# Nanobody variants against a bacterial PD(D/E)XK endonuclease domain-containing protein

The starting design was a nanobody (VHH) modelled against a loop-rich, arginine-bearing surface of a bacterial PD(D/E)XK endonuclease domain-containing protein. All structures and effects described here were predicted by computation, and none was checked by experiment.

Starting nanobody: DVQLVESGGGLVQPGGSLRLSCVASGFWFSDYEVGWVRQAPGKGLEWVSEIYSEGYIFYADSVKGRFAISRDNAKNTLYLQMNRLKPEDTAVYYCARGEVMDLSLDYAGQGTQVTVSS

Target: MLRKLSHQLAGDLGEQLALAKFISLGFAAYISPPGAPGHDLMIATPDGAKSIEVKTRQYLSRPSEIGRWPVDMRTKGDADYFLFVELNLSTLAPTFYLLTNSQAHEIHKDYNGTGNCPPHLVRETSVANDFSALSR

Modelled complex:
């Protein structure tokens, strides 16, 4: 029976896949240093550097295995964008949903400062693998 | 084969307590989000609580402060401690895997009956 990755490894893999995707779209991008406060990714845009918080959920068999993405808006709520990653471990193919700060806050279900973003609201708010919010 | 087997239900007076158990098999239990849903007589399914593999815990507002979810990964067992039970907690309780909070269940058990009445 195949096992899911540890949460650390899944998060690390999601960040690397996101970095590769932004580079493929022509952005200068980098992963924030280990242990640095704030956000996982930085990208350069004409309007300056933008921060991206990357949240990864993994599945082996069906996307319904993906629960909500836990997001602590007290520590992460100032990211310019949130990138939600659905990681299919059988193919290693990611599906990305890019949300602006305001979009992420709108769908976030708060539980005393911590909380989560539900998959159905993420998928309703953004188009899979659509990064057009960054360009114009 | 994925199996989830609930136990620990019964008849209890209002204000009483019960502890439900769910023994899982057929998958790496520690890797998955698991939780509890319930169905009162003549009603639809209602989410109760969920515990994530990384330790996040969520409760429905109707049970917050009265119920406590936990897991023992060494025993492949999910628990629900139910305190200060009310007649409206009467339901069949199901252990489930999947998007439990959103009632999009991969697998669920056969259920265990909880009846709260004087």
């Amino acid at each position: 029976m195949l096992r899911k990755l540890s949460h650390q490894l899944a998060g690390d893999l999601g960040e690397q896949l996101a970095l590769a995707k932004f580079i493929s779209l022509g952005f200068a991008a980098y992963i924030s240093p280990p242990g640095a406060p704030g956000h996982d990714l930085m990208i350069a845009t004409p309007d300056g550097a933008k921060s991206i918080e990357v949240k990864t959920r993994q599945y082996l068999s069906r996307p319904s295995e993906i629960g909500r993405w836990p997001v602590d808006m007290r520590t992460k709520g100032d990211a310019d964008y949130f990138l939600f990653v659905e990681l299919n471990l059988s193919t290693l193919a990611p599906t990305f949903y890019l949300l602006t700060n305001s979009q992420a806050h709108e769908i976030h279900k708060d539980y005393n400062g911590t909380g989560n973003c539900p998959p159905h609201l993420v998928r309703e708010t953004s188009v899979a693998n659509d990064f057009s919010a960054l360009s114009r | 084969d994925v199996q989830l087997v609930e136990s620990g239900g019964g008849l209890v007076q209002p204000g009483g307590s019960l502890r439900l158990s769910c023994v899982a098999s057929g998958f790496w239990f520690s890797d998955y989000e698991v939780g509890w849903v319930r169905q009162a007589p003549g009603k639809g399914l209602e989410w109760v609580s969920e515990i994530y593999s990384e330790g996040y815990i969520f409760y429905a507002d109707s049970v917050k402060g009265r119920f406590a979810i936990s897991r023992d990964n060494a025993k492949n067992t999910l628990y629900l401690q139910m305190n200060r039970l009310k007649p409206e907690d009467t339901a069949v309780y199901y252990c489930a895997r999947g998007e439990v909070m959103d009632l999009s269940l991969d697998y669920a058990g056969q259920g265990t009956q909880v009846t709260v009445s004087s």

Numbering runs sequentially along each chain, with no antibody scheme. Binder acids formed salt bridges with target arginines: D31 with R3, E33 and E54 with R57, D102 with R68, and D106 with R62. Among the binder's aromatics, W28 lay against target M1 and R3, Y32 against target K4 and E65, Y52 against target R57, R68 and P70, and F58 against target Y111 and N116. Each mutant was compared with its parent, the best design up to that point.

## Around target P70, R57 and the N-terminus

Y56M with Y59L was predicted to be damaging. Binder Y56 had rested on target P70, while Y59 only grazed target Y111. Aromatic rings stack well on proline and methionine may have been a poor substitute, but the mutant could not be placed reliably, and neither mutation was tested alone.

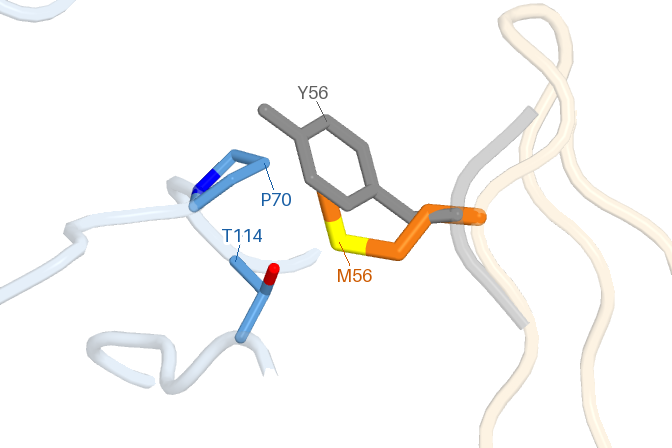
Y56M near target P70 and T114, with the old side chain in gray, the new one in orange and target residues in blue. Only one of the repeated predictions is pictured each time, with dashes for its possible hydrogen bonds; the discussion ignores those that don't recur across predictions.

Predicted affinity decreased with D31Y and S104W. Binder D31 had paired with target R3 and hydrogen-bonded to the backbone of target K4, whereas S104 had no lasting contact. No dependable binding mode emerged, so either the lost charge or the added bulk could have been responsible.

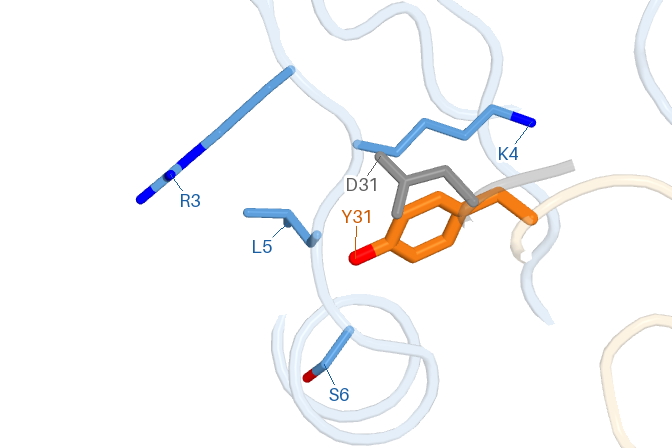
D31Y beside target R3, K4, L5 and S6.

E54G combined with D106H also lowered predicted affinity. The pair removed the acids that bridged to target R57 and R62, along with side chains contacting target H7 and S64. The mutant's orientation was uncertain, but weaker charge complementarity was a plausible cause.

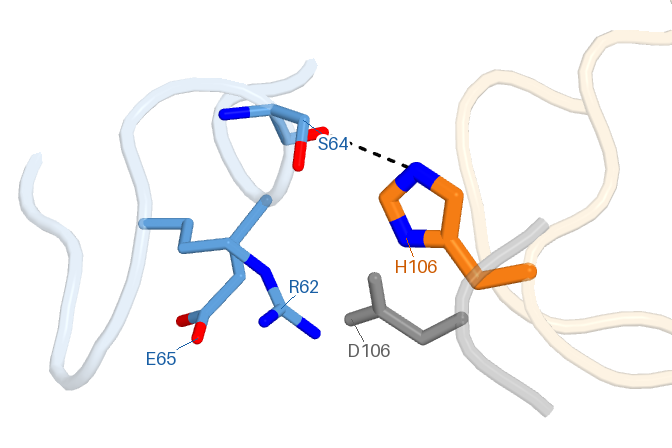
D106H with target R62, S64 and E65.

E54D alone was predicted to be damaging. Binder E54 had lain against target H7 while reaching target R57. Aspartate keeps the charge but is one methylene shorter, which suggested that reach mattered here, although there was no trustworthy mutant structure to show it.

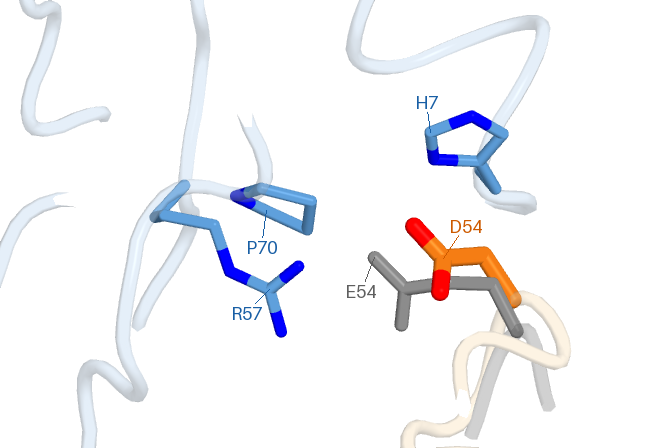
E54D among target H7, R57 and P70.

## The target's S64–R68 stretch and Y111 patch

S104T increased predicted affinity and was carried forward. The serine had made no consistent contact, whereas the threonine brushed target S64. Its extra methyl group may have improved the fit at this edge, though so light a contact explained little.

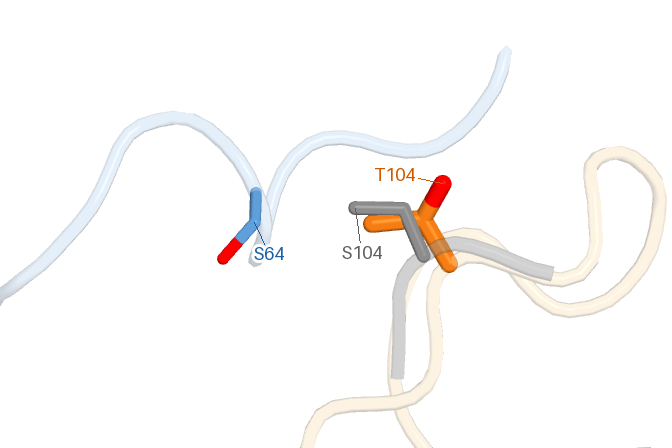
S104T next to target S64.

On the new parent, D102E was predicted to be damaging. Binder D102 had formed a salt bridge with target R68, and the glutamate version yielded no convincing complex. With the charge unchanged, the longer, more flexible side chain presumably suited the local geometry less well.

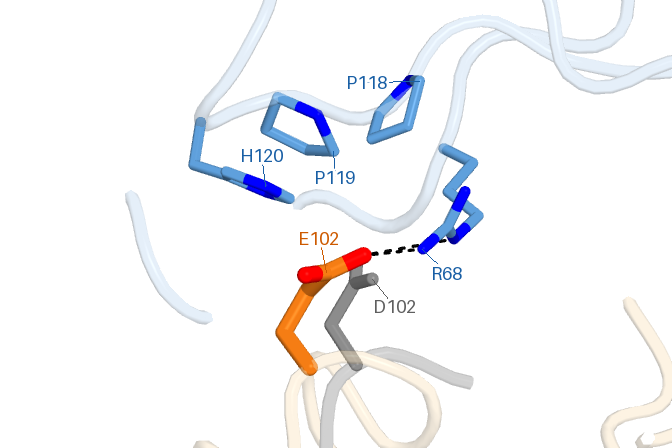
D102E with target R68, P118, P119 and H120.

F58I together with E99G brought a large increase in predicted affinity, and this mutant became the parent. Binder I58 kept the phenylalanine's contacts with target Y111 and T114. E99 had pressed against target S64 and P119, while G99 only skimmed target S64, I66 and G67. Elsewhere, binder Y56 gained hydrogen bonds to target N116 and the G115 backbone, and binder Y52 stopped packing against target R68. Removing a glutamate that had no salt bridge may have let the binder loop settle, but the contributions of the two mutations were not separated.

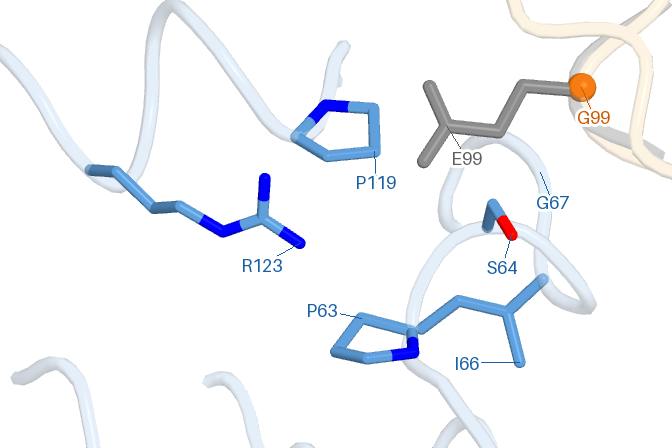
E99G amid target P63, S64, I66, G67, P119 and R123.

W28T with M101Y was predicted to be severely damaging. Binder T28 retained little of the tryptophan's contact with target M1 and R3. M101 had lain against target R68 and Y111; Y101 kept R68 but exchanged Y111 for target P118 and H120. Target R68 also changed partners, losing its salt bridge to binder D102 while gaining one to E50 and contacts with W47 and Y52. These additions apparently did not make up for the losses, though either mutation could have driven the decline.

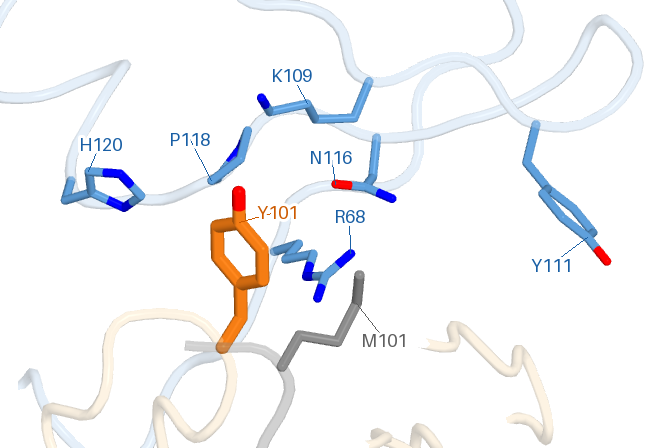
M101Y with target R68, Y111, P118 and H120 among the surrounding residues.

Predicted affinity fell with I58S and Y107Q. Binder S58 lost the isoleucine's packing against target Y111 and T114, whereas position 107 only grazed target R62 before and after. The contacts pointed to lost hydrophobic surface at 58, without excluding a cost from Y107Q.

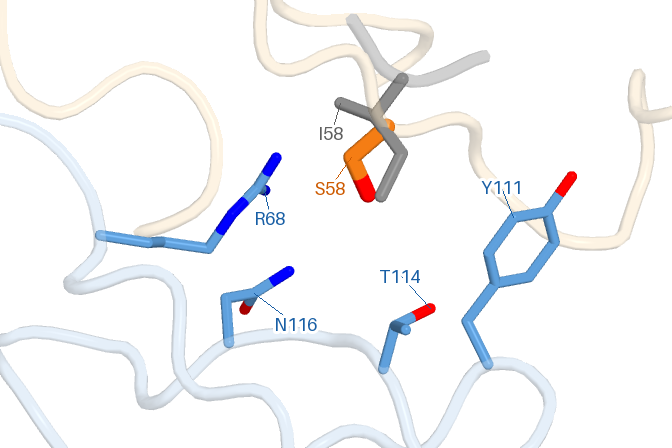
I58S near target R68, Y111, T114 and N116.

E33D with I58F was predicted to be advantageous, and both were kept in the next parent. Binder D33 preserved the salt bridge to target R57, and the restored F58 lay against target Y111 and N116. Binder T104 now packed against target S64, while Y56 gave up its hydrogen bonds to target G115 and N116. The shorter acid may have held R57 more neatly, or the ring may have covered its patch better.

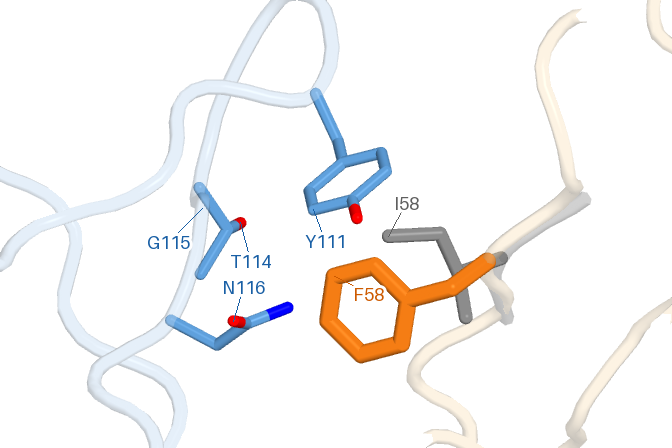
I58F facing target Y111, T114, G115 and N116.

## Between target R57 and R68

Y52T caused a large decrease in predicted affinity. Binder Y52 had packed against target R57 and P70 and hydrogen-bonded to the R68 backbone; threonine held no stable contact. The salt bridges from binder E54 and D102 disappeared too, despite new contacts from binder D33, W47 and E50 to target G67 or R68. The tyrosine therefore seemed to organize the neighboring charge pairs as well as fill space.

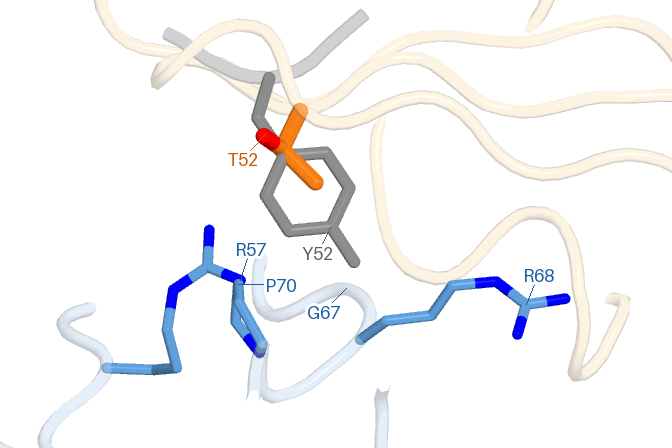
Y52T with target R57, G67, R68 and P70.

D33W was predicted to be highly damaging. It removed an acid paired with target R57, and the nanobody no longer adopted a well-defined position. Both glutamate and aspartate had made that bridge, so a bulky neutral ring probably sacrificed the attraction and may have crowded the site.

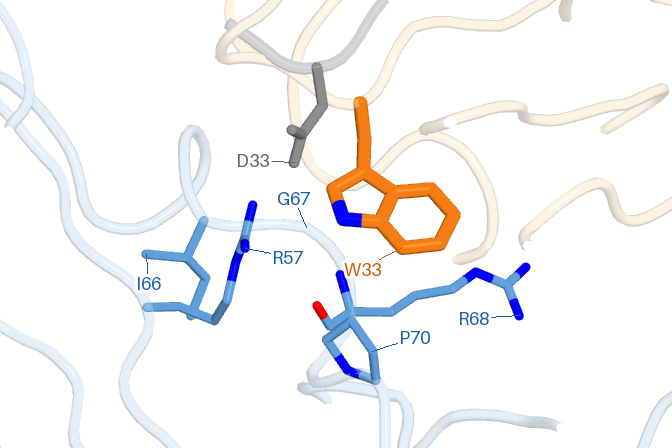
D33W among target R57, I66, G67, R68 and P70.

## Along target R62–I66

T104A with D106E reduced predicted affinity. Binder A104 lost contact with target S64. E106 still hydrogen-bonded to target S64 and added a bond to the backbone of target E65, but it lost the salt bridge to target R62 while staying near E65's negative charge. Binder Y107 also let go of R62. Disengaging that arginine was a plausible cost, although the alanine may have contributed.

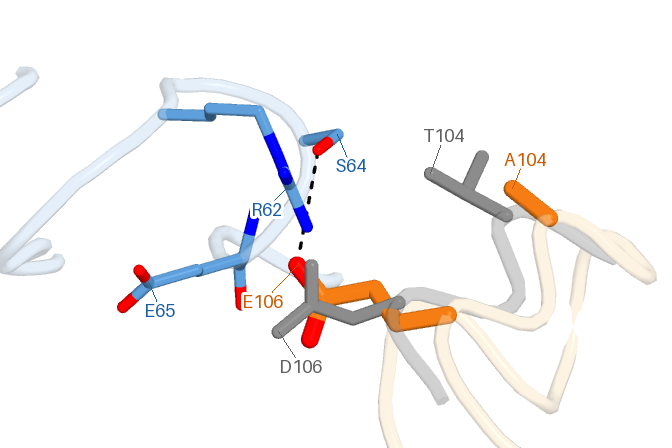
D106E and T104A beside target R62, S64 and E65.

The single mutation T104Y was predicted to be damaging. Despite its size, the tyrosine made only glancing contact with target S64, where threonine had packed. Binder W47, D106 and Y107 also lost packing against target Y111, E65 and R62, respectively, suggesting that the ring shifted the fit.

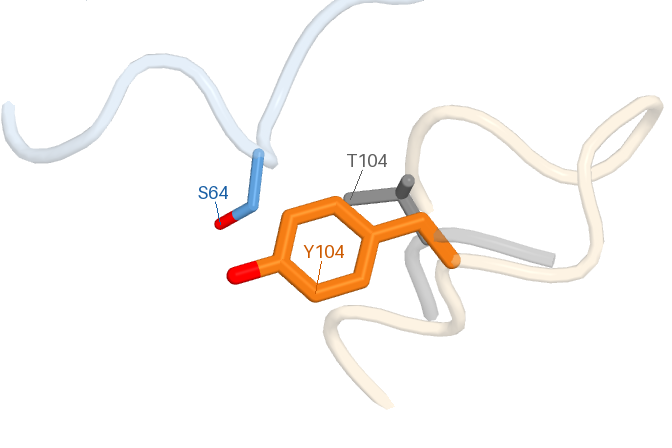
T104Y next to target S64.

With Y56W and G98Y, predicted affinity decreased sharply. Binder Y56 had covered target P70 and T114, and G98 had sat just within reach of target S64, E65 and I66. A tyrosine at 98 might have collided with that stretch, but no reliable complex was obtained, and the larger ring at 56 could also have been at fault.

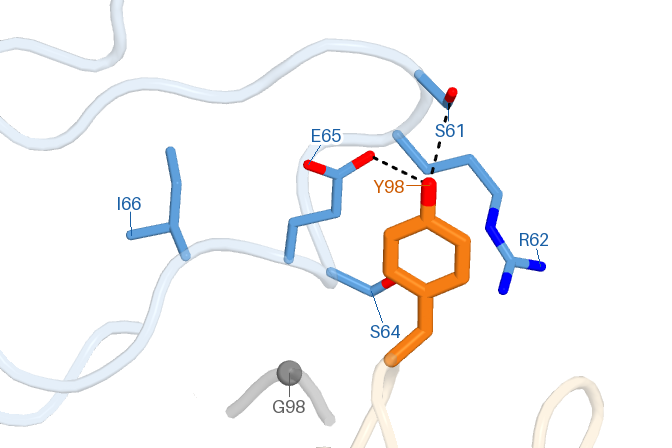
G98Y with target S61, R62, S64, E65 and I66.

## The whole interface

The best design overall was the parent produced by E33D and I58F. It differed from the start by E33D, E99G and S104T, and its predicted affinity was far higher. Its interface was modelled with confidence and included a backbone-to-backbone hydrogen bond between binder G99 and target S64.

Best design: DVQLVESGGGLVQPGGSLRLSCVASGFWFSDYDVGWVRQAPGKGLEWVSEIYSEGYIFYADSVKGRFAISRDNAKNTLYLQMNRLKPEDTAVYYCARGGVMDLTLDYAGQGTQVTVSS

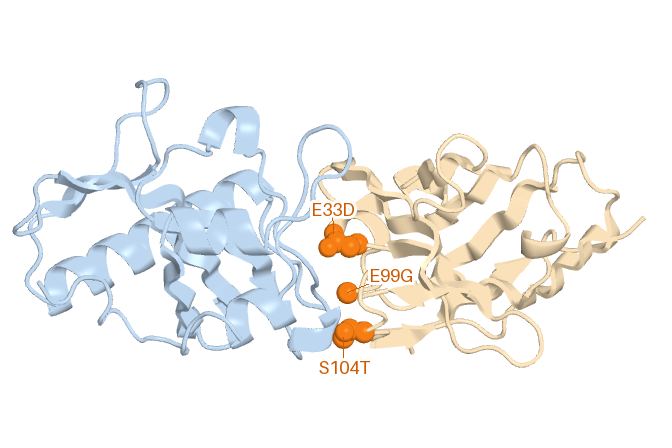
The whole complex, with the target in pale blue, the binder in pale orange and side chains that differ from the start as orange spheres.

The predictions favored a binder that met the target's arginines with acids: D31 for R3, D33 and E54 for R57, D102 for R68, and D106 for R62. Length mattered as well as charge, with glutamate preferred at 54 and aspartate at 102; the preference for aspartate at 33 and 106 rested on paired mutations.

Binder Y52 was the best-supported aromatic anchor. The favored designs also kept W28 on the target's N-terminus, Y56 on target P70, M101 against target R68 and a hydrophobic residue at 58 against target Y111. Beside target S64 they carried compact residues: glycines at 98 and 99, and threonine at 104. The predictions argued against removing the paired acids, trading the packing residues for small polar ones, or placing large rings at binder positions 33, 104 and, less certainly, 98.